Interviewer: What chemical problem does this site pose?

Designer: It asks for two things at once. The target is a PssE/Cps14G family polysaccharide biosynthesis glycosyltransferase from Bacillaceae, and the sequence shown may be one domain of it. Its helices offer greasy side chains such as Ile78, Leu149 and Ile152, while nearby loops offer polar groups and a positive charge at Lys10. A binder has to cover the first and satisfy the second.

Interviewer: What are the starting sequences?

Designer: The binder is a nanobody, numbered sequentially along the chain shown.

Target: MIFVTVGTQKFPFDRLFIELDRLIGEGLLKEEVIAQIGYTKYQPKNFSTSQFLTEDEVEKYMNSSKIVITHAGTSSIINCMKKKKKTVVIPRLSKFNEHIDDHQIEIATLFKEKNAVELVENIEDLQKKIQECESKEYNFLTFDNQLLLASIRDYITGN
Starting binder: QVQLVESGGGLVQAGDSLTLSCAASGRTSDVFVMGWFRQHPGKEREFVASIEVIGGGTYYADSVKGRFTISRDDVKNMVYLQMNSLKPEDTAVYYCAAGLSEDNPDEVGAYNYWGQGTQVTVSS

Structure prediction before any mutation:
Amino acid sequence: MIFVTVGTQKFPFDRLFIELDRLIGEGLLKEEVIAQIGYTKYQPKNFSTSQFLTEDEVEKYMNSSKIVITHAGTSSIINCMKKKKKTVVIPRLSKFNEHIDDHQIEIATLFKEKNAVELVENIEDLQKKIQECESKEYNFLTFDNQLLLASIRDYITGN
Amino acid sequence: QVQLVESGGGLVQAGDSLTLSCAASGRTSDVFVMGWFRQHPGKEREFVASIEVIGGGTYYADSVKGRFTISRDDVKNMVYLQMNSLKPEDTAVYYCAAGLSEDNPDEVGAYNYWGQGTQVTVSS
């Protein structure tokens, strides 16, 4: 099972769900998909979706997943690391009206450089990155939250 | 579960300064945003300020920009609201809040845990 979660920002993320729906509909991705889609306007035809999930539902689907697909929200990524989940990250981009700015690219790049996540820069690569993610080993960062917070803060602020 | 305890409220004169404190305890490793909201009598809670636990990004309501400063002590799990140039319209119950996601930091619904509130009264 693949769990997809994209945060609660009041912006669509159609780009991800259109491609994911195509991959499943064309038989190119055969894993079961359960997705939290937030304010996405596109309605997938080929997998189960919910707009929002409770904390207990997120915990349940996260625990039963083989792979998590998510946006580059810091909380989303760190929660996957805490559960040692292989994670495919697609940053929200302002040019697609997915976020106010492009700061998620910086967050995603930081975690990719530490070999913690698989990064999708071009949505056309989604299938390839899912396949690579299945066979790769990742560095599930294990510091307590305070040390991780300081490291990420220093990176973002140029320290 | 996360517990939040506010302190530092009270009665002050217009033009005075006041510092509110919020102590967070419990499963604080899951907290990614902390904020202050206030509630005027008979009104809904309104956003005052928030701070991201990672990166330290701050957000302010327009009505408090330049007068209020939110800050955080990572070691102590404390969040502070420095309130300068207080006005009678700042009179409210102030609530500390904590969220499991940094999404939508100016919205009540983004926050999962709330303190009991501390009264701030600004006399003219």

Both the structures and the outcomes here are computed, not measured; they are what a prediction model expects, and real binding may differ.

Interviewer: Begin in CDR2. Does p.Ile54Thr render the binder less effective at binding the target?

Designer: No, it is predicted to be more effective, so Thr54 is carried forward. Ile54 rests against the target's Thr74, Leu149 and Ile152; Thr54 keeps Thr74 and Ile152 but loses Leu149. Elsewhere, the binder's Asn104 side chain gains a hydrogen bond to the target's Thr8. A smaller greasy contact doesn't obviously explain a gain, so the reason stays open.

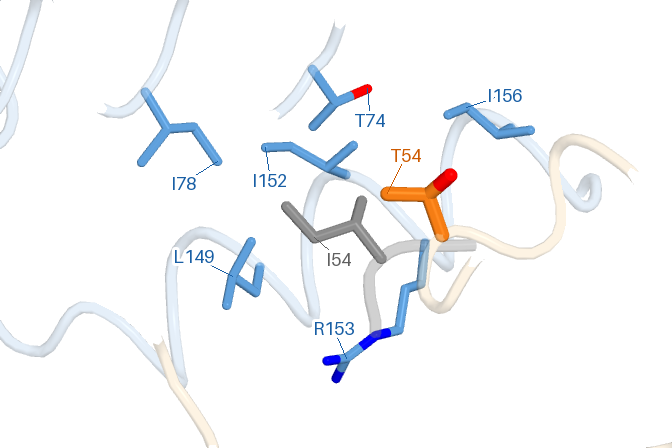
Binder p.Ile54Thr near the target's Thr74, Leu149 and Ile152, with the old side chain gray, the new one orange and the target's residues blue. Dashes in these pictures mark polar contacts in a single prediction; the text goes by what most predictions agree on, which may be fewer bonds.

Interviewer: Were the binder to carry p.Gly56Ala/p.Ser101Lys/p.Asp103His/p.Asn104Thr, how would it fare relative to the running best?

Designer: Likely far worse, so none of the four is kept. In the running best, CDR3's Asp103 hydrogen-bonds to the target's Thr8 and Gln9 and rests against Gly7, and Asn104 also bonds to Thr8. Gly56 and Ser101 only graze the target. For the mutant, the model finds no docking it trusts. Losing the acid at 103 may contribute, but four swaps together can't be separated.

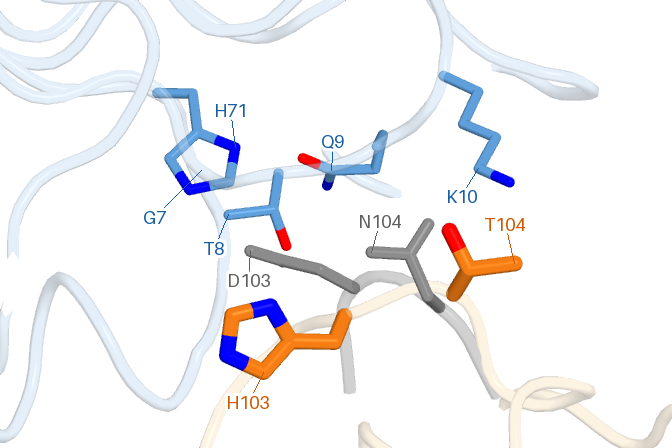
Binder p.Asp103His and p.Asn104Thr, laid onto the earlier design's pose, near the target's Thr8, Gln9 and Lys10.

Interviewer: Estimate whether p.Phe32Ser/p.Gly55Asp/p.Gly56Leu/p.Tyr59His improves, impairs or maintains binding.

Designer: It likely impairs binding, by a wide margin, and the running best stands. Phe32, in CDR1, covers the target's Thr74, Ser75 and Ile78. In CDR2, Gly56 lightly meets His103 and Ile156, while Gly55 and Tyr59 have no steady contact. The mutant has no reliable predicted pose. Serine is too small and polar to replace Phe32's aromatic cover, which is a plausible part of the loss, though not an isolated one.

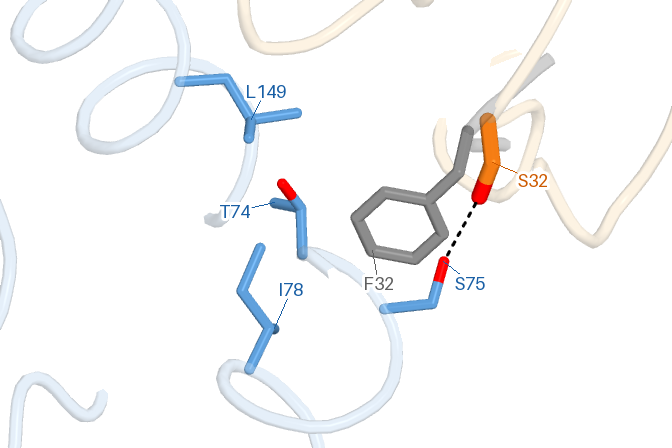
Binder p.Phe32Ser near the target's Thr74, Ser75 and Ile78.

Interviewer: Is binding to the target preserved in the p.Val53Trp/p.Asp103Glu variant?

Designer: No, it is predicted to be reduced, though not drastically, and neither swap is kept. Val53, in CDR2, holds the target's Arg153 through a backbone hydrogen bond. Trp53 keeps that bond and adds contact with Leu149. Glu103 still bonds to Thr8 but loses its hydrogen bond to Gln9. Perhaps the longer acid suits this spot less well, but the paired swap leaves that unproven.

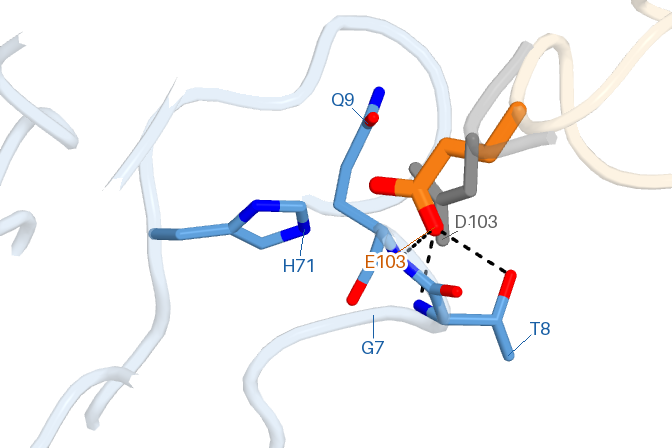
Binder p.Asp103Glu near the target's Gly7, Thr8 and Gln9.

Interviewer: Does p.Asp30Ala/p.Asp103Asn render the binder less effective?

Designer: Yes, much less effective by prediction, and the running best is unchanged. CDR1's Asp30 forms a salt bridge with the target's Lys82, and Asp103 makes its hydrogen bonds to Thr8 and Gln9. With both replaced, no dependable pose emerges. Each swap removes a negative charge, which probably hurts, but the predictions don't say which loss matters more.

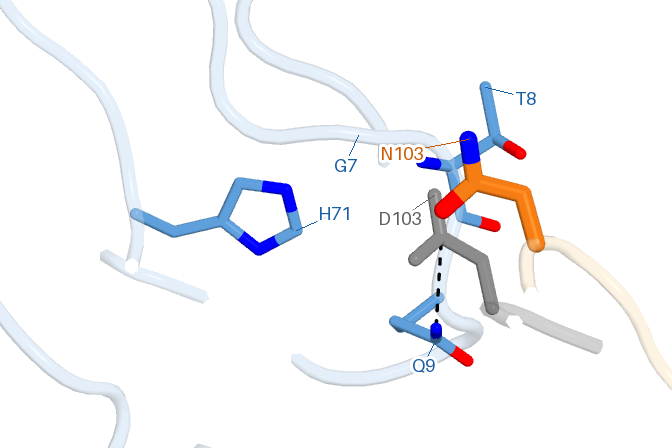
Binder p.Asp103Asn near the target's Gly7, Thr8 and Gln9.

Interviewer: Were the binder to carry p.Ser29Phe/p.Glu102Asp, how would it compare with the running best?

Designer: Likely far worse, so both swaps are dropped. Ser29, in CDR1, only skims the target's Asn145 and Gln146. Glu102, in CDR3, hydrogen-bonds to the backbone of Thr74 and Ser75 and to Ser75's side chain. The mutant's docking can't be trusted, so there are no new contacts to read. Aspartate keeps the charge on a shorter side chain, and nothing here shows which swap is at fault.

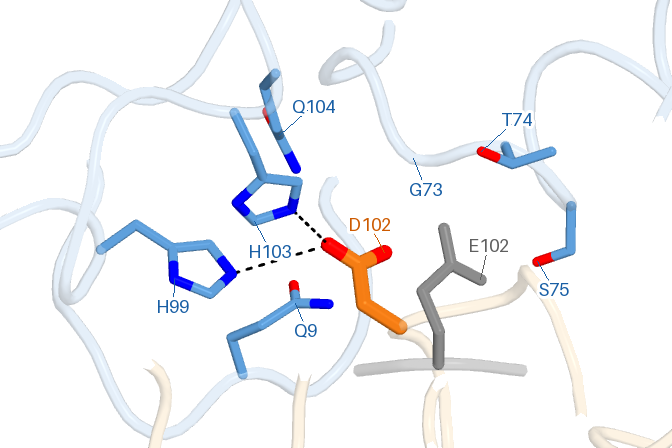
Binder p.Glu102Asp near the target's Thr74, Ser75 and His103.

Interviewer: Estimate the effect of p.Val53Leu/p.Asn104Leu: improves, impairs or maintains?

Designer: It likely impairs binding severely, and the running best stays. Val53 contributes its backbone bond to the target's Arg153, while Asn104's side chain bonds to Thr8. The model loses confidence in any pose for the mutant. Leucine's side chain can't hydrogen-bond, so the swap at 104 is a reasonable suspect, but the one at 53 comes with it.

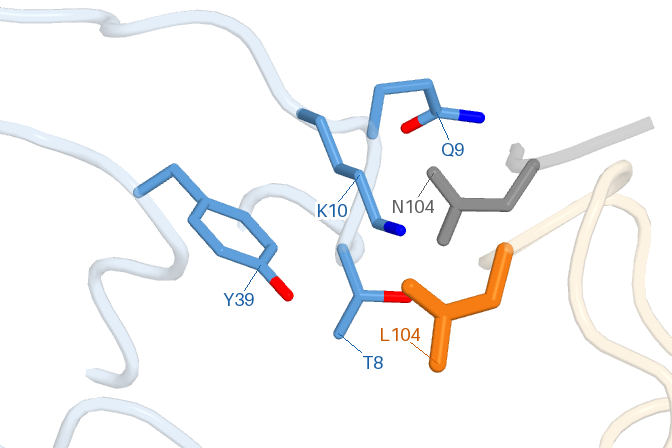
Binder p.Asn104Leu near the target's Thr8, Gln9 and Lys10.

Interviewer: Is binding preserved in the p.Ser29Tyr/p.Asp30Leu variant?

Designer: No, it is predicted to be strongly reduced, and neither swap is carried on. Tyr29 does gain contact: it lies against the target's Asn145 and bonds to it through its own backbone. Leu30 only grazes Asn145, and the salt bridge from Asp30 to Lys82 is gone. An uncharged side chain can't replace that pairing, which may outweigh the gain at 29.

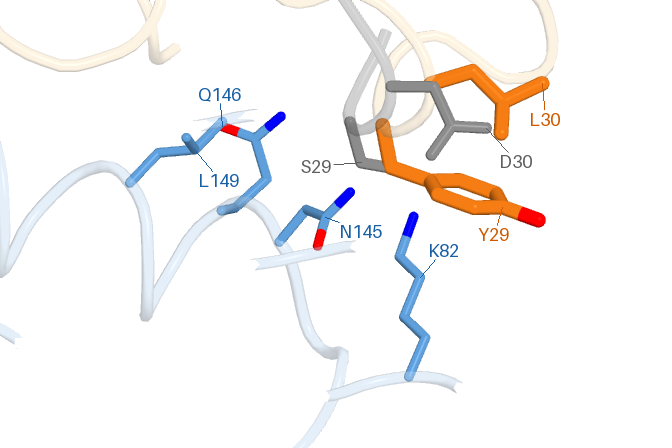
Binder p.Ser29Tyr and p.Asp30Leu near the target's Lys82, Asn145 and Gln146.

Interviewer: Does p.Ser29His/p.Glu52Pro/p.Thr54Val/p.Asp103Thr make the binder less effective?

Designer: Yes, far less effective by prediction, and the running best holds. Ser29 and Glu52 have only faint contacts, Glu52's being with the target's His103. Thr54 rests against Thr74 and Ile152, and Asp103 anchors to Thr8 and Gln9. No credible pose survives the four swaps. Removing the charge at 103 may weigh heavily, but this mutant can't isolate it.

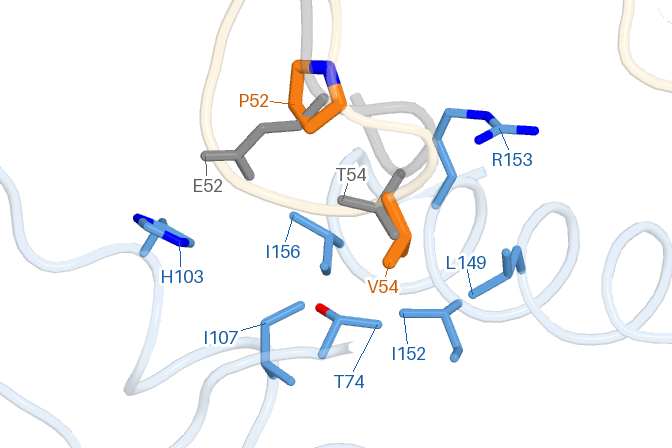
Binder p.Glu52Pro and p.Thr54Val near the target's Thr74, His103 and Ile152.

Interviewer: How would p.Glu52Tyr/p.Thr54Ile/p.Glu102Asp/p.Ala110Asp fare relative to the running best?

Designer: Likely better, and all four swaps are carried forward. Tyr52 hydrogen-bonds to the target's His99 and Asp101 and lies against Asp101 and His103, where Glu52 made only faint contact. Ile54, the starting residue again, reaches Thr74, Ile107 and Ile152. Asp102 bonds to Thr74 but no longer to Ser75, and Asp110 grazes Thr8.

The pose also shifts. Asn104 trades its side-chain bond with Thr8 for one to Lys10's backbone and now meets Gln9. Pro105 reaches Ile100, and Val53 lets go of Arg153. Tyrosine's ability to combine aromatic and polar contact may help, but the credit belongs to the set.

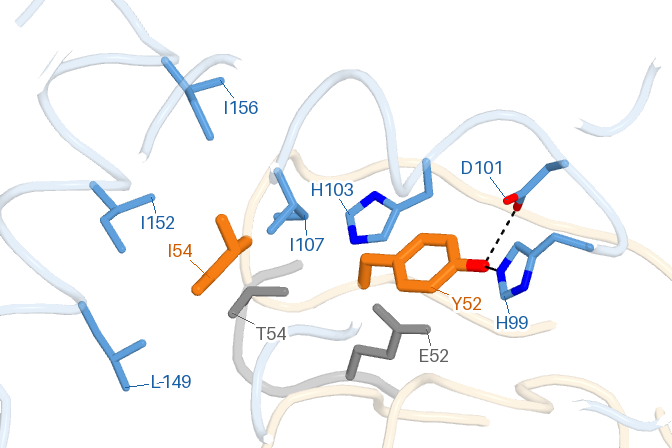
Binder p.Glu52Tyr and p.Thr54Ile near the target's His99, Asp101, His103 and Ile107.

Interviewer: Now a single swap, p.Gly55Phe. Improves, impairs or maintains?

Designer: It likely impairs binding badly, so Gly55 stays. Phe55 gains broad contact with the target's Glu106, Ile107, Leu110 and Ile156, where glycine only brushes Glu106 and Ile156. Meanwhile Tyr52 loses its bond to His99, Asp106 loses its salt bridge with Lys10, and Glu107 comes away from Lys10. The bulky ring apparently buys greasy contact at the expense of polar ones.

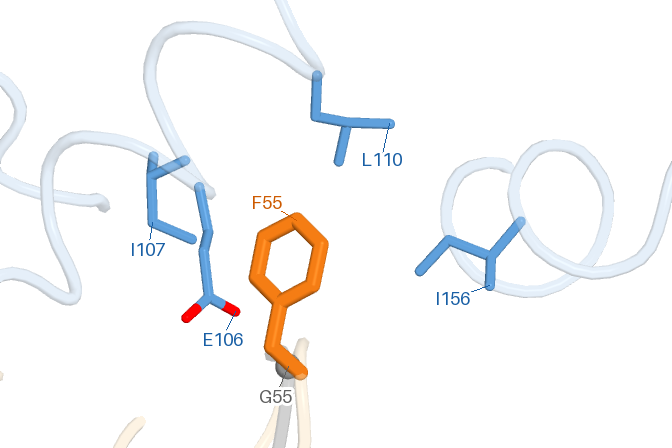
Binder p.Gly55Phe near the target's Glu106, Ile107, Leu110 and Ile156.

Interviewer: Is binding preserved in the p.Asp106Ile variant?

Designer: No, it is predicted to be reduced, to a moderate degree, and Asp106 remains. In CDR3, Asp106 pairs with the target's Lys10; Ile106 merely brushes Ile100. Asn104 regains a bond to Thr8 but leaves Gln9, and Tyr52 loses its bond to His99. Isoleucine has no charge to offer Lys10, which likely accounts for some of the drop.

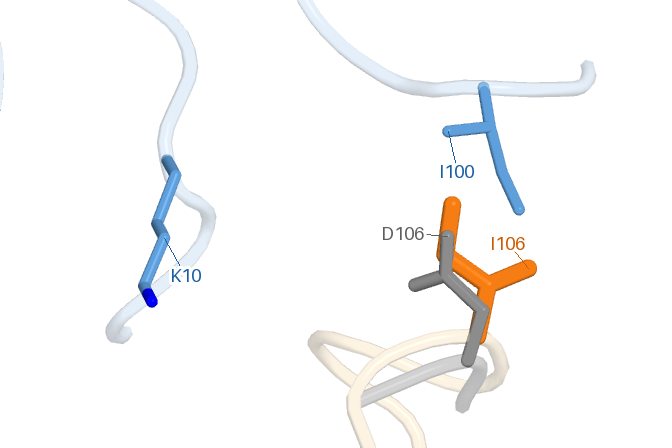
Binder p.Asp106Ile near the target's Lys10 and Ile100.

Interviewer: Does p.Thr28Asn/p.Phe32Gln/p.Tyr52Leu/p.Asp103Asn render the binder less effective?

Designer: Yes, much less effective by prediction, and nothing is kept. Thr28 has no steady contact. The other three do real work: Phe32 over the target's Thr74, Ser75 and Ile78, Tyr52 at His99 and Asp101, and Asp103 at Thr8 and Gln9. The mutant yields no convincing pose. Two aromatic rings and a charge disappear together, so the loss is unsurprising but can't be apportioned.

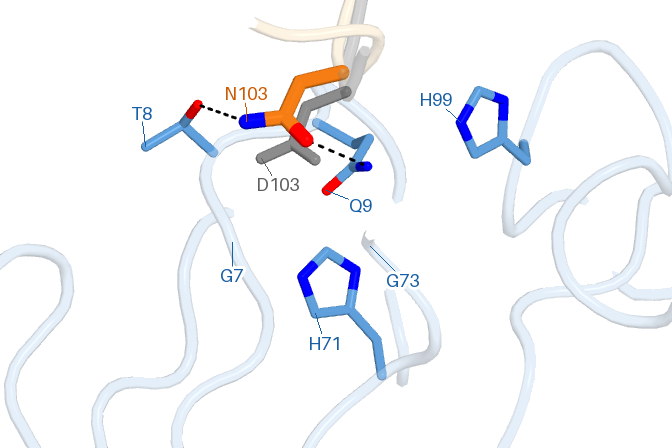
Binder p.Asp103Asn near the target's Gly7, Thr8 and Gln9.

Interviewer: Were the binder to carry p.Asp103Ile alone, how would it fare?

Designer: Likely far worse than the running best, which keeps Asp103. This time the position stands by itself. Asp103 hydrogen-bonds to Thr8, backbone and side chain, and to Gln9. Isoleucine can do none of that with its side chain, and the model no longer settles on a pose. A greasy residue seems a poor match for this polar loop.

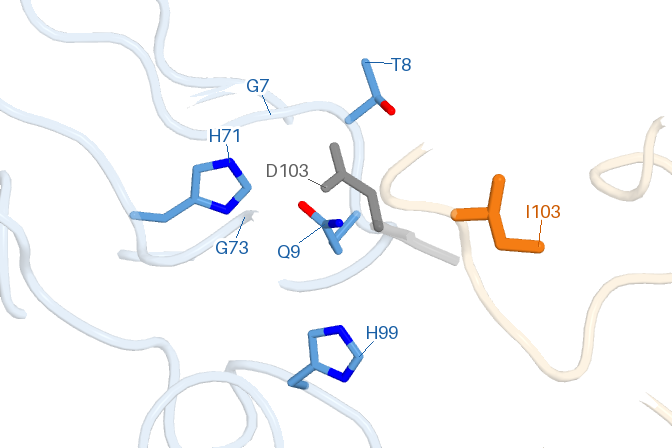
Binder p.Asp103Ile near the target's Gly7, Thr8 and Gln9.

Interviewer: Estimate the effect of p.Ser29Leu/p.Val33Thr/p.Ser101Thr/p.Asp110Ala.

Designer: It likely impairs binding, again by a large margin, and the running best stands. Ser29 touches the target's Asn145, Ser101 and Asp110 graze Thr8, and Val33 has no steady contact. After the swaps, none of the four positions has one. The pose shifts: Val31 finds Leu149, but Phe32 loses Thr74, Ser75 and Ile78. Losing that aromatic cover is a likely factor, though which swap causes the shift is unclear.

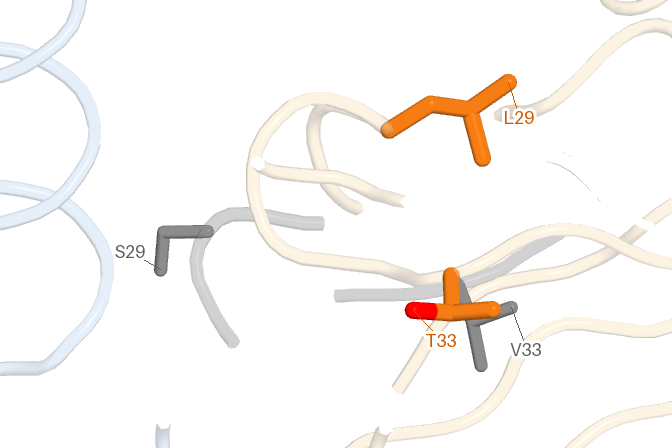
Binder p.Ser29Leu and p.Val33Thr, with the old binder laid onto the new pose and no target residue close enough to be drawn.

Interviewer: Is binding preserved in the p.Asp102Gly/p.Asp106Gln variant?

Designer: No, it is predicted to be greatly reduced, and both aspartates stay. Asp102's hydrogen bonds to the target's Thr74 and Asp106's salt bridge with Lys10 both vanish, and neither new residue makes steady contact. Tyr52 also loses its bonds to His99 and Asp101. Tyr59 picks up a bond to Asp101, and Asp103 sits closer against Gly7 and Thr8, evidently without making up for it. Two lost charges are the simplest explanation, with the shares unknown.

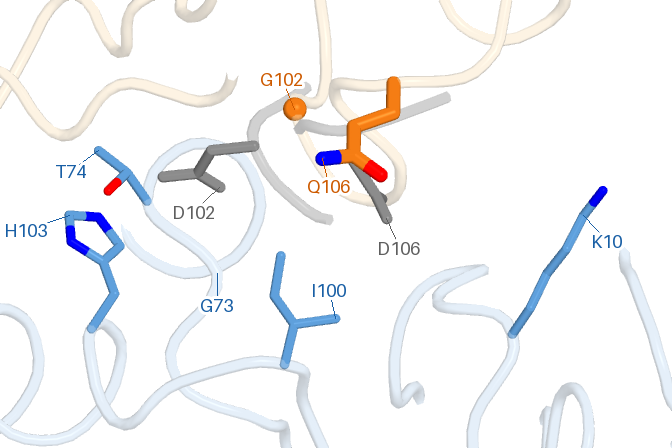
Binder p.Asp102Gly and p.Asp106Gln near the target's Lys10, Thr74 and His103.

Interviewer: Does p.Ser29Phe/p.Gly99Ala render the binder less effective?

Designer: No, more effective by prediction, so both swaps join the running best. Phe29 spreads over the target's Asn145 and Gln146, where Ser29 met only Asn145. Ala99, in CDR3, has no steady contact, as with Gly99. Asp102 gains a hydrogen bond to His103 and sits against it and Thr74. The larger aromatic surface at 29 may help, but Ala99's part is unknown.

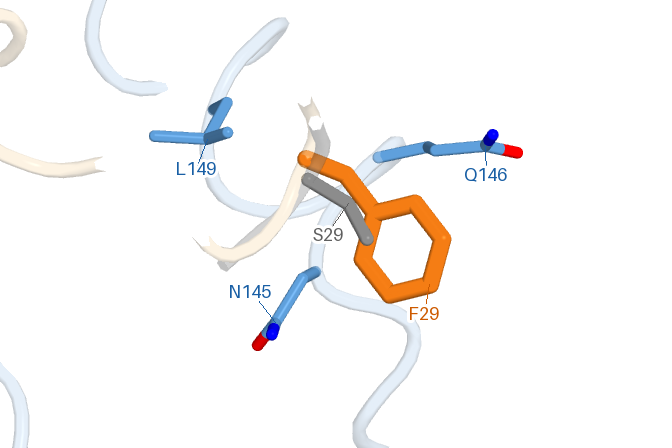
Binder p.Ser29Phe near the target's Asn145, Gln146 and Leu149.

Interviewer: Which design comes out best overall?

Designer: That last mutant. It is predicted to be far better than the start, with a confident interface. It differs by Phe29, Tyr52, Ala99, Asp102 and Asp110; position 54 is back to isoleucine.

Final binder: QVQLVESGGGLVQAGDSLTLSCAASGRTFDVFVMGWFRQHPGKEREFVASIYVIGGGTYYADSVKGRFTISRDDVKNMVYLQMNSLKPEDTAVYYCAAALSDDNPDEVGDYNYWGQGTQVTVSS

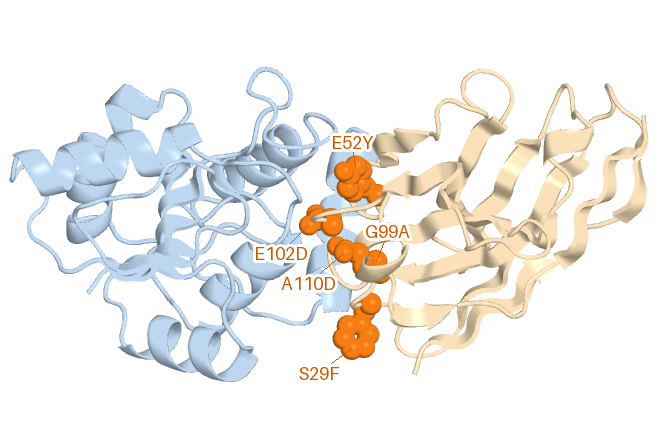
The whole final complex, with the target pale blue, the binder pale orange and the side chains that differ from the start shown as orange spheres.

Interviewer: So what does this target want from a binder?

Designer: The predictions favor an acid at 103 above all. Every replacement there scores worse, including isoleucine on its own; glutamate, in a pair, falls less far than the others. Asp102 faces the target's Thr74 and His103. Aspartate there appears in both a failed mutant and successful ones, so its setting matters, while glycine fares badly in a pair.

Near Lys10, negative charge looks useful. Glu107 holds the salt bridge in the final model, while Asp106 rests against Ile100, yet replacing Asp106 with isoleucine alone still costs binding.

For the helices, the predictions favor aromatic Phe32 over Thr74, Ser75 and Ile78; its polar replacements fail, though always in company. Tyr52 suits His99, Asp101 and His103. Position 54 tolerates threonine or isoleucine, depending on the background. Phe29 works in the final design but not in an earlier pairing, so it isn't a rule.

What to avoid: a bulky ring at Gly55, and greasy side chains at 103 or 106. Leucine at 104 is suspect too, though untested alone. Asp30 is less certain: its mutants fail only in pairs, and its salt bridge to Lys82 is absent from the final interface. The broader lesson is that extra contact at one position can be a bad trade if it disturbs the polar anchors elsewhere.